# Side-chain substitutions in a minibinder against a Comamonas isomerase

The binder covers a largely hydrophobic surface of an isomerase from Comamonas: a leucine-rich helical stretch near the C terminus, neighbouring strands and loops bearing aromatic side chains, and a loop in which arginines flank a tryptophan. The binder has 94 residues and meets this surface mainly through three helices. All structures and binding effects described here, however plausible, are computed rather than measured.

Target sequence: MLAAVARLVQLYEQLTPQHLDSLHLCYAPQAHFKDPFNDVRGVASIRQVFAHMFATLDAPRFAVTEQLVQGQQAFLAWEFHFRLRRWRADQPQCIRGGSLLRFDAQGLVQEHRDYWDTAEELYEKLPVLGVLMRALRRAGAAPQAQA

Starting binder sequence: DAELQRRIMALLQKLQAIILAGREIKSEGQAKAVARAQQEAIKAVDELQEEAKDNPAFMAILKGAEKVLHKIFIHWDAAYGPDGSEYNPNRQNQ

In silico complex, binder last:
């Protein structure tokens, strides 16, 4: 059990496109993967989810921040770091989330559910926009006559 | 100037609207509408940063707006593509 969790954490933190050909080492053949946007079964379908991530994001990497293991279940809290490919590719990004995992008797992932903190990450940006709007009003009132 | 300030304010208001609309996406049409608004905001950020390059206060505000837009972009582009056309019933099938 702990070895199975360690393998998955290593996959998360060292994820590369080459790992797409070895997902069967971590996932049961009929594993169920679900996140806010995907609900698929089977390693081939899971591979497609990861392939889409590499196609749309640059240098995606998970940093596991907490692990809770009980029986054949684990929860991993993580930060997901990446860059965008199509816009401002030089600026690193970070979002937070967690994975609920259930392993089979052989230590392969049978159930994988990601919880992305999308609403909290985005909704909490509303106050930041308010601060920027106030700063903009002050900057617009700055002396313009000096030039 | 006053015109540039108004356009930056409009951008910030658009980002608020995108965040709020994104909470309610339940169809491909809604995904496409949010994606279009996102693309418009990206173009606006780029144009306004070029126009404000000699105004440090405006640039700082635009860099902040850019960071907010990056968070918006990741959550929706990964799911639906840059124009919503990658909406996939098998990934979101009801």
């Amino acid at each position: 059990m702990l070895a199975a969790v360690a393998r998955l954490v290593q996959l998360y933190e060292q994820l590369t496109p080459q790992h797409l050909d070895s997902l069967h080492l971590c996932y049961a053949p009929q594993a169920h993967f679900k996140d806010p946007f995907n609900d698929v079964r089977g390693v081939a379908s899971i591979r497609q989810v990861f392939a889409h991530m590499f196609a749309t994001l640059d240098a995606p990497r998970f940093a596991v921040t907490e692990q809770l293991v009980q029986g054949q279940q684990a929860f991993l809290a993580w930060e997901f770091h990446f860059r965008l490919r199509r816009w401002r590719a030089d600026q690193p990004q970070c979002i937070r989330g967690g994975s609920l995992l259930r392993f089979d008797a052989q230590g392969l992932v049978q159930e994988h559910r990601d919880y992305w903190d999308t609403a909290e990450e985005l909704y909490e940006k509303l106050p930041v926009l308010g601060v920027l709007m106030r700063a903009l009003r002050r900057a617009g009132a700055a002396p313009q006559a000096q030039a | 100037d006053a015109e540039l300030q108004r356009r930056i304010m409009a951008l910030l208001q658009k980002l608020q609207a995108i965040i709020l609309a994104g909470r309610e996406i339940k169809s491909e049409g809604q995904a496409k509408a949010v994606a279009r608004a996102q693309q418009e905001a990206i173009k606006a950020v780029d144009e306004l940063q070029e126009e404000a390059k000699d105004n440090p206060a405006f640039m700082a505000i635009l860099k902040g707006a850019e960071k907010v837009l990056h968070k918006i972009f990741i959550h929706w582009d990964a799911a639906y593509g840059p124009d919503g056309s990658e909406y996939n019933p098998n990934r979101q099938n009801q």

Each substitution is made in the current lead, the best binder up to that point, which is initially the starting design.

## 1. R91K

The R91K mutant is expected to bind on par with the current lead. Binder loop residue R91 rests against target N38 and forms a backbone-to-backbone hydrogen bond with target D39, whereas lysine only grazes N38. These loop contacts therefore seem to contribute little, and the lead is unchanged.

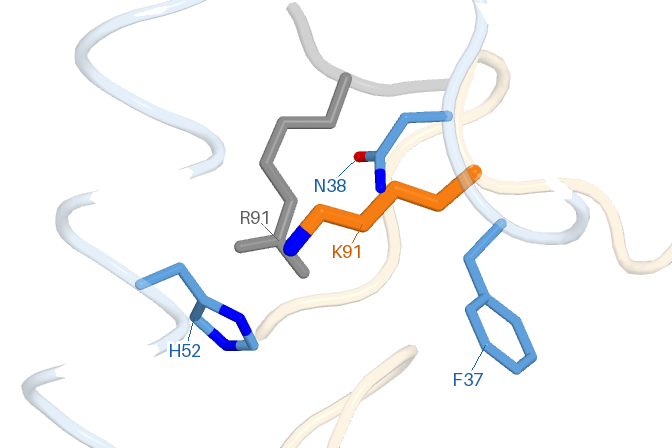
R91K near target F37, N38 and H52, with the old binder laid onto the new pose, the old side chain gray, the new one orange and target residues blue. Throughout, dashed lines are the polar contacts of just the one model drawn; only those that persist from model to model count as bonds in the text.

## 2. I19W

The interaction made by the I19W mutant is predicted to lose strength against the current lead. I19, in binder helix 1, lies against target L122, Y123 and L126. The mutant cannot be placed reliably on the target, so its contacts are unknown, but an indole may fit this patch less well than a compact aliphatic group. I19 stays.

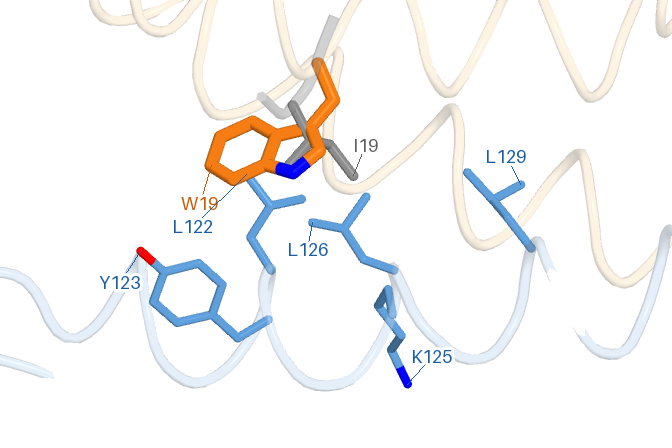
I19W beside target L122, Y123, L126 and L129.

## 3. I74R

After I74R, the binder is predicted to bind as before. I74 in binder helix 3 contacts target F82 and I95. Arginine keeps both, reaches target L84, hydrogen-bonds to target Q93 and forms a salt bridge with target E121. Losses elsewhere, including the hydrogen bond from binder D46 to target W87, may offset these gains. I74 is retained.

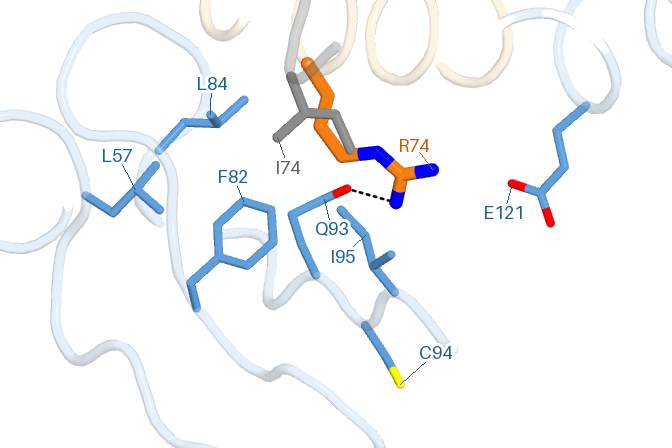
I74R among target F82, L84, Q93, I95 and E121.

## 4. F58S

The F58S mutant is expected to match the current lead in binding. The ring of F58, in binder helix 3, covers target L136, A139 and G140, while serine makes no lasting contact. Binder H70 also loses its hold on target L84 and Q93. The contacts do not explain why these losses are tolerated. The lead keeps F58.

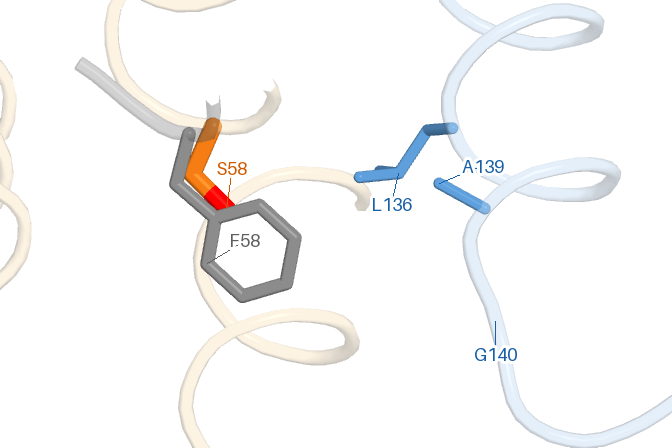
F58S opposite target L136, A139 and G140.

## 5. Y80M

The modelled interaction of the Y80M mutant keeps the strength of the current lead. Neither side chain at this binder loop position engages the target consistently, which probably accounts for the neutral result despite some contact shifts elsewhere. The substitution is not carried forward.

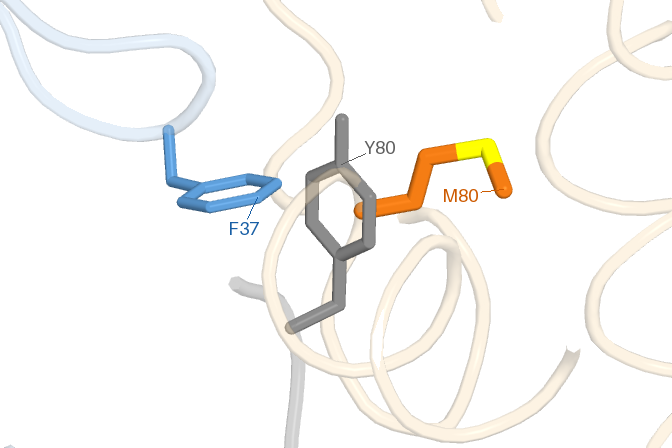
Y80M shown with target F37.

## 6. L69E

With L69E, predicted binding is unchanged. Leucine and glutamate at this position in binder helix 3 both touch target W87. Binder F73 gains contact with that tryptophan, while binder V45 and D46 lose it and binder Q49 loses its hydrogen bond to target R88. The methylene groups of glutamate may partly stand in for leucine. L69 remains.

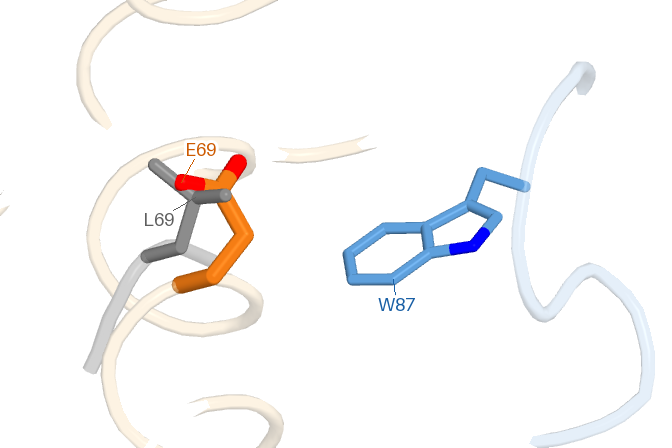
L69E next to target W87.

## 7. I19Q

The I19Q mutant is expected to show weaker binding than the current lead. As with tryptophan, no dependable bound arrangement emerges. That both a bulky aromatic and a polar amide fare worse suggests that target L122, Y123 and L126 select for shape as well as hydrophobicity. The binder again keeps I19.

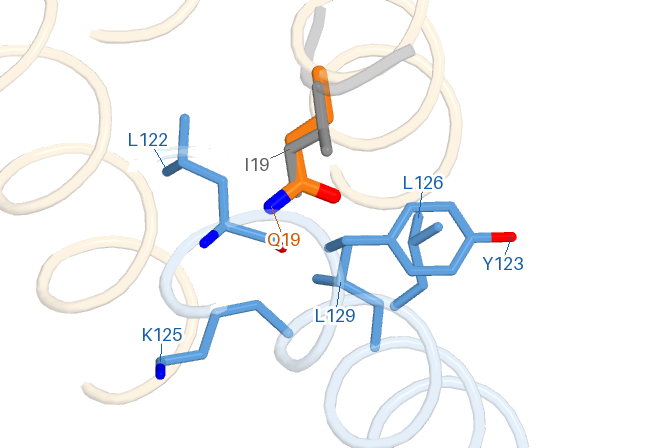
I19Q, with the mutant laid onto the earlier design's pose, near target L122, Y123 and L126.

## 8. F73L

The computed interaction of the F73L mutant gains strength over the current lead. F73 in binder helix 3 contacts target L84, and leucine contacts both L84 and target W87. Binder Q38 and the backbone of binder P82 also gain hydrogen bonds to target R86. The smaller side chain may let this target loop settle closer to the binder. The mutant becomes the current lead.

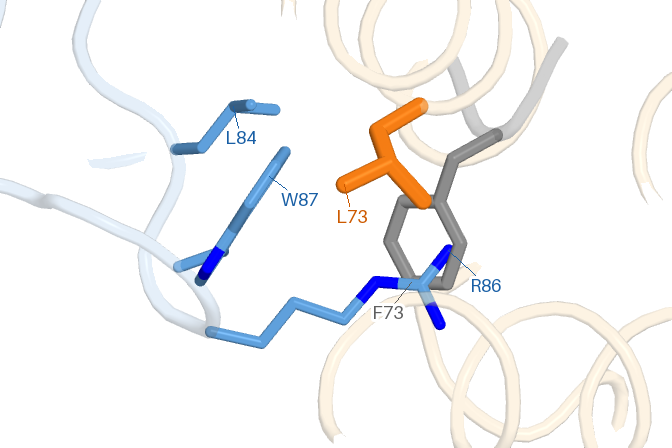
F73L with target L84, R86 and W87.

## 9. A65F

After A65F, the binder is predicted to bind more loosely. A65 in binder helix 3 only brushes target L132, whereas phenylalanine presses against target L129 and L132. The added contact does not explain the decline, although the ring could crowd the space between binder and target helices. A65 is kept.

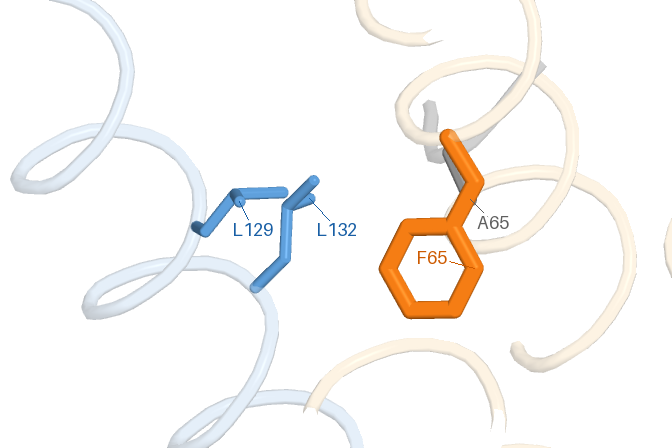
A65F facing target L129 and L132.

## 10. N90F

The N90F mutant is expected to bind about as well as the current lead. In this comparison, neither asparagine nor phenylalanine in the binder loop holds a stable contact with the target, so the added hydrophobic surface apparently finds no partner. The lead retains N90.

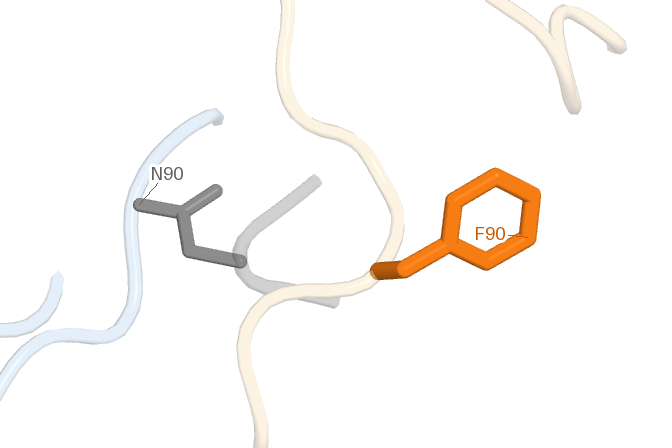
N90F, with the old binder laid onto the new pose and no target residue close enough to be drawn.

## 11. L12F

The interaction made by the L12F mutant is predicted to equal that of the current lead. L12 in binder helix 1 meets target L132 and M133, and phenylalanine extends this footprint to target L129 and L136. A hydrogen bond between binder E86 and target H52 is lost. The site seems to accommodate a ring without net benefit, and L12 stays.

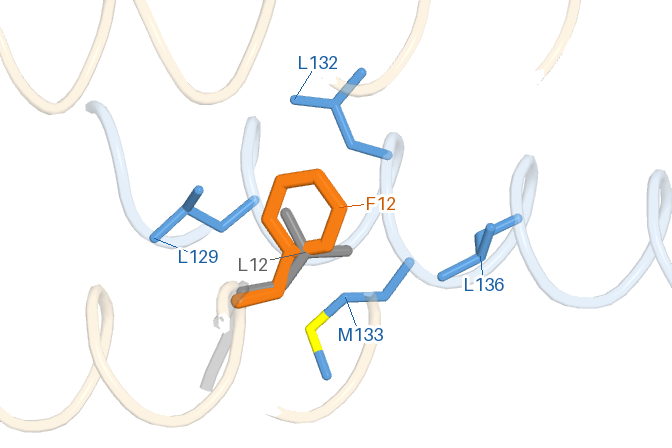
L12F among target L129, L132, M133 and L136.

## 12. A78M

After A78M, the binder is predicted to bind more tightly. A78 in binder helix 3 touches only target W116. Methionine additionally reaches target F37 and L57, and its backbone hydrogen-bonds to target H52. Nearby, binder I72 gains contact with target L122, and binder I74 trades target I95 for L84. The long, flexible side chain plausibly fills a hydrophobic recess that alanine leaves open. A78M joins F73L in the current lead.

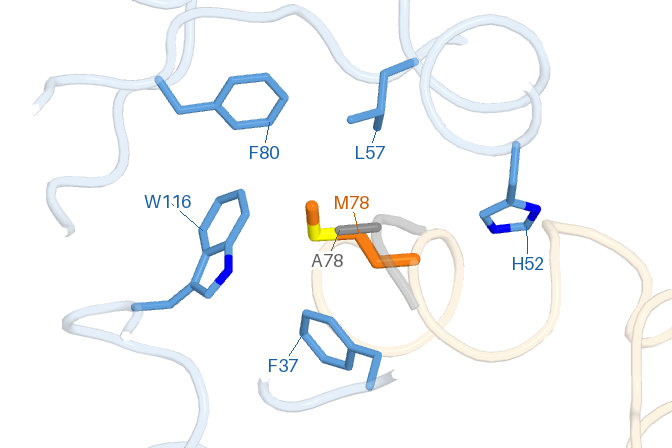
A78M with target F37, H52, L57 and W116.

## 13. H70I

The H70I mutant is expected to show much stronger binding than the current lead. In that lead, H70 of binder helix 3 contacts only target W87, whereas isoleucine lies against both W87 and target R88. Binder E66 and Y87 gain hydrogen bonds to target Q91 and N38, respectively, and binder D77 meets target T56, while binder M78 and E86 lose hydrogen bonds to target H52.

A branched nonpolar side chain may suit the indole and the aliphatic stem of arginine better than histidine does, though the contacts only partly explain so large an effect. H70I is carried forward.

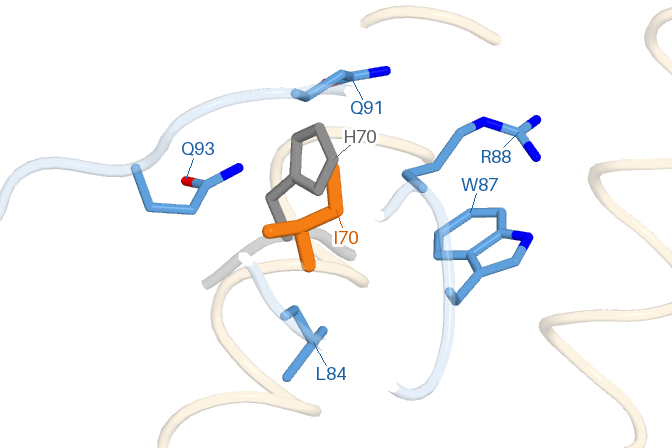
H70I beside target L84, W87, R88, Q91 and Q93.

## 14. I42E

The modelled interaction of the I42E mutant loses strength against the current lead. I42 in binder helix 2 rests on target W87. Glutamate keeps that contact and adds a salt bridge to target R86, but R86 loses its contacts with binder Q38 and L73, and binder H75 parts from target A119. The new ion pair probably fails to repay these losses and the cost of placing a charge beside the indole. I42 is retained.

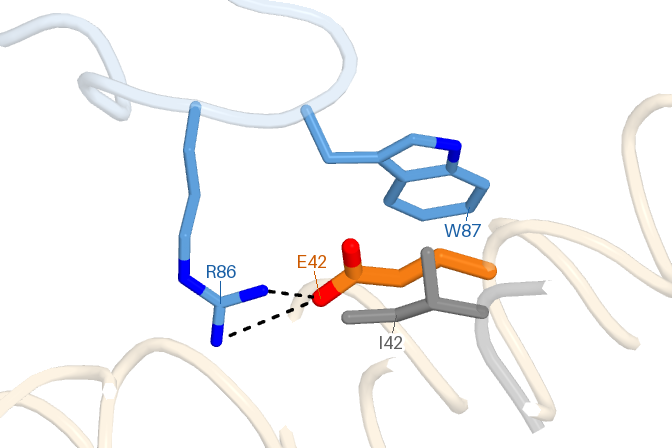
I42E near target R86 and W87.

## 15. L12M

With L12M, the binder is predicted to bind as before. Methionine contacts target L132 and M133 just as leucine does, although binder Q13 loses touch with M133. Together with L12F, this suggests that the helix 1 position accepts several large hydrophobic side chains. The lead is unchanged.

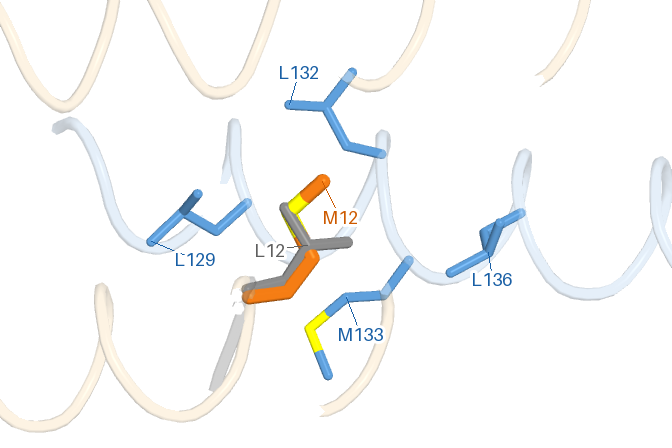
L12M opposite target L129, L132, M133 and L136.

## The resulting design and the preferences of the target

The best design overall is F73L/A78M/H70I. It is predicted to bind far more strongly than the starting design, and its interface is modelled with confidence.

Final binder sequence: DAELQRRIMALLQKLQAIILAGREIKSEGQAKAVARAQQEAIKAVDELQEEAKDNPAFMAILKGAEKVLIKILIHWDMAYGPDGSEYNPNRQNQ

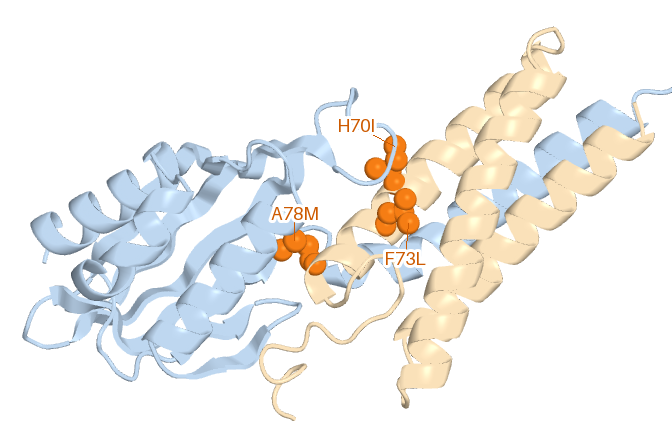
The whole final complex, with the target pale blue, the binder pale orange and the side chains changed by F73L/A78M/H70I as orange spheres.

The predictions favor well-fitted nonpolar side chains along binder helix 3. Branched aliphatic residues at positions 70 and 73 suit the target segment from L84 to R88, where binder I42 also meets W87 and binder D46 and E66 form salt bridges with R88. At binder position 78, a long, flexible side chain spans target F37, M53, L57 and W116. Against the target's C-terminal helical stretch, the models prefer isoleucine at binder position 19 and alanine at 65, while position 12 accepts leucine, phenylalanine or methionine.

The predictions disfavor a bulky aromatic or polar amide at binder position 19, a large ring at 65 and a negative charge at 42. The substitutions tried at binder loop positions 80, 90 and 91 bring no expected gain, and neither do the added salt bridges from positions 42 and 74. What the models reward is a hydrophobic side chain of the size and shape that each site can accommodate.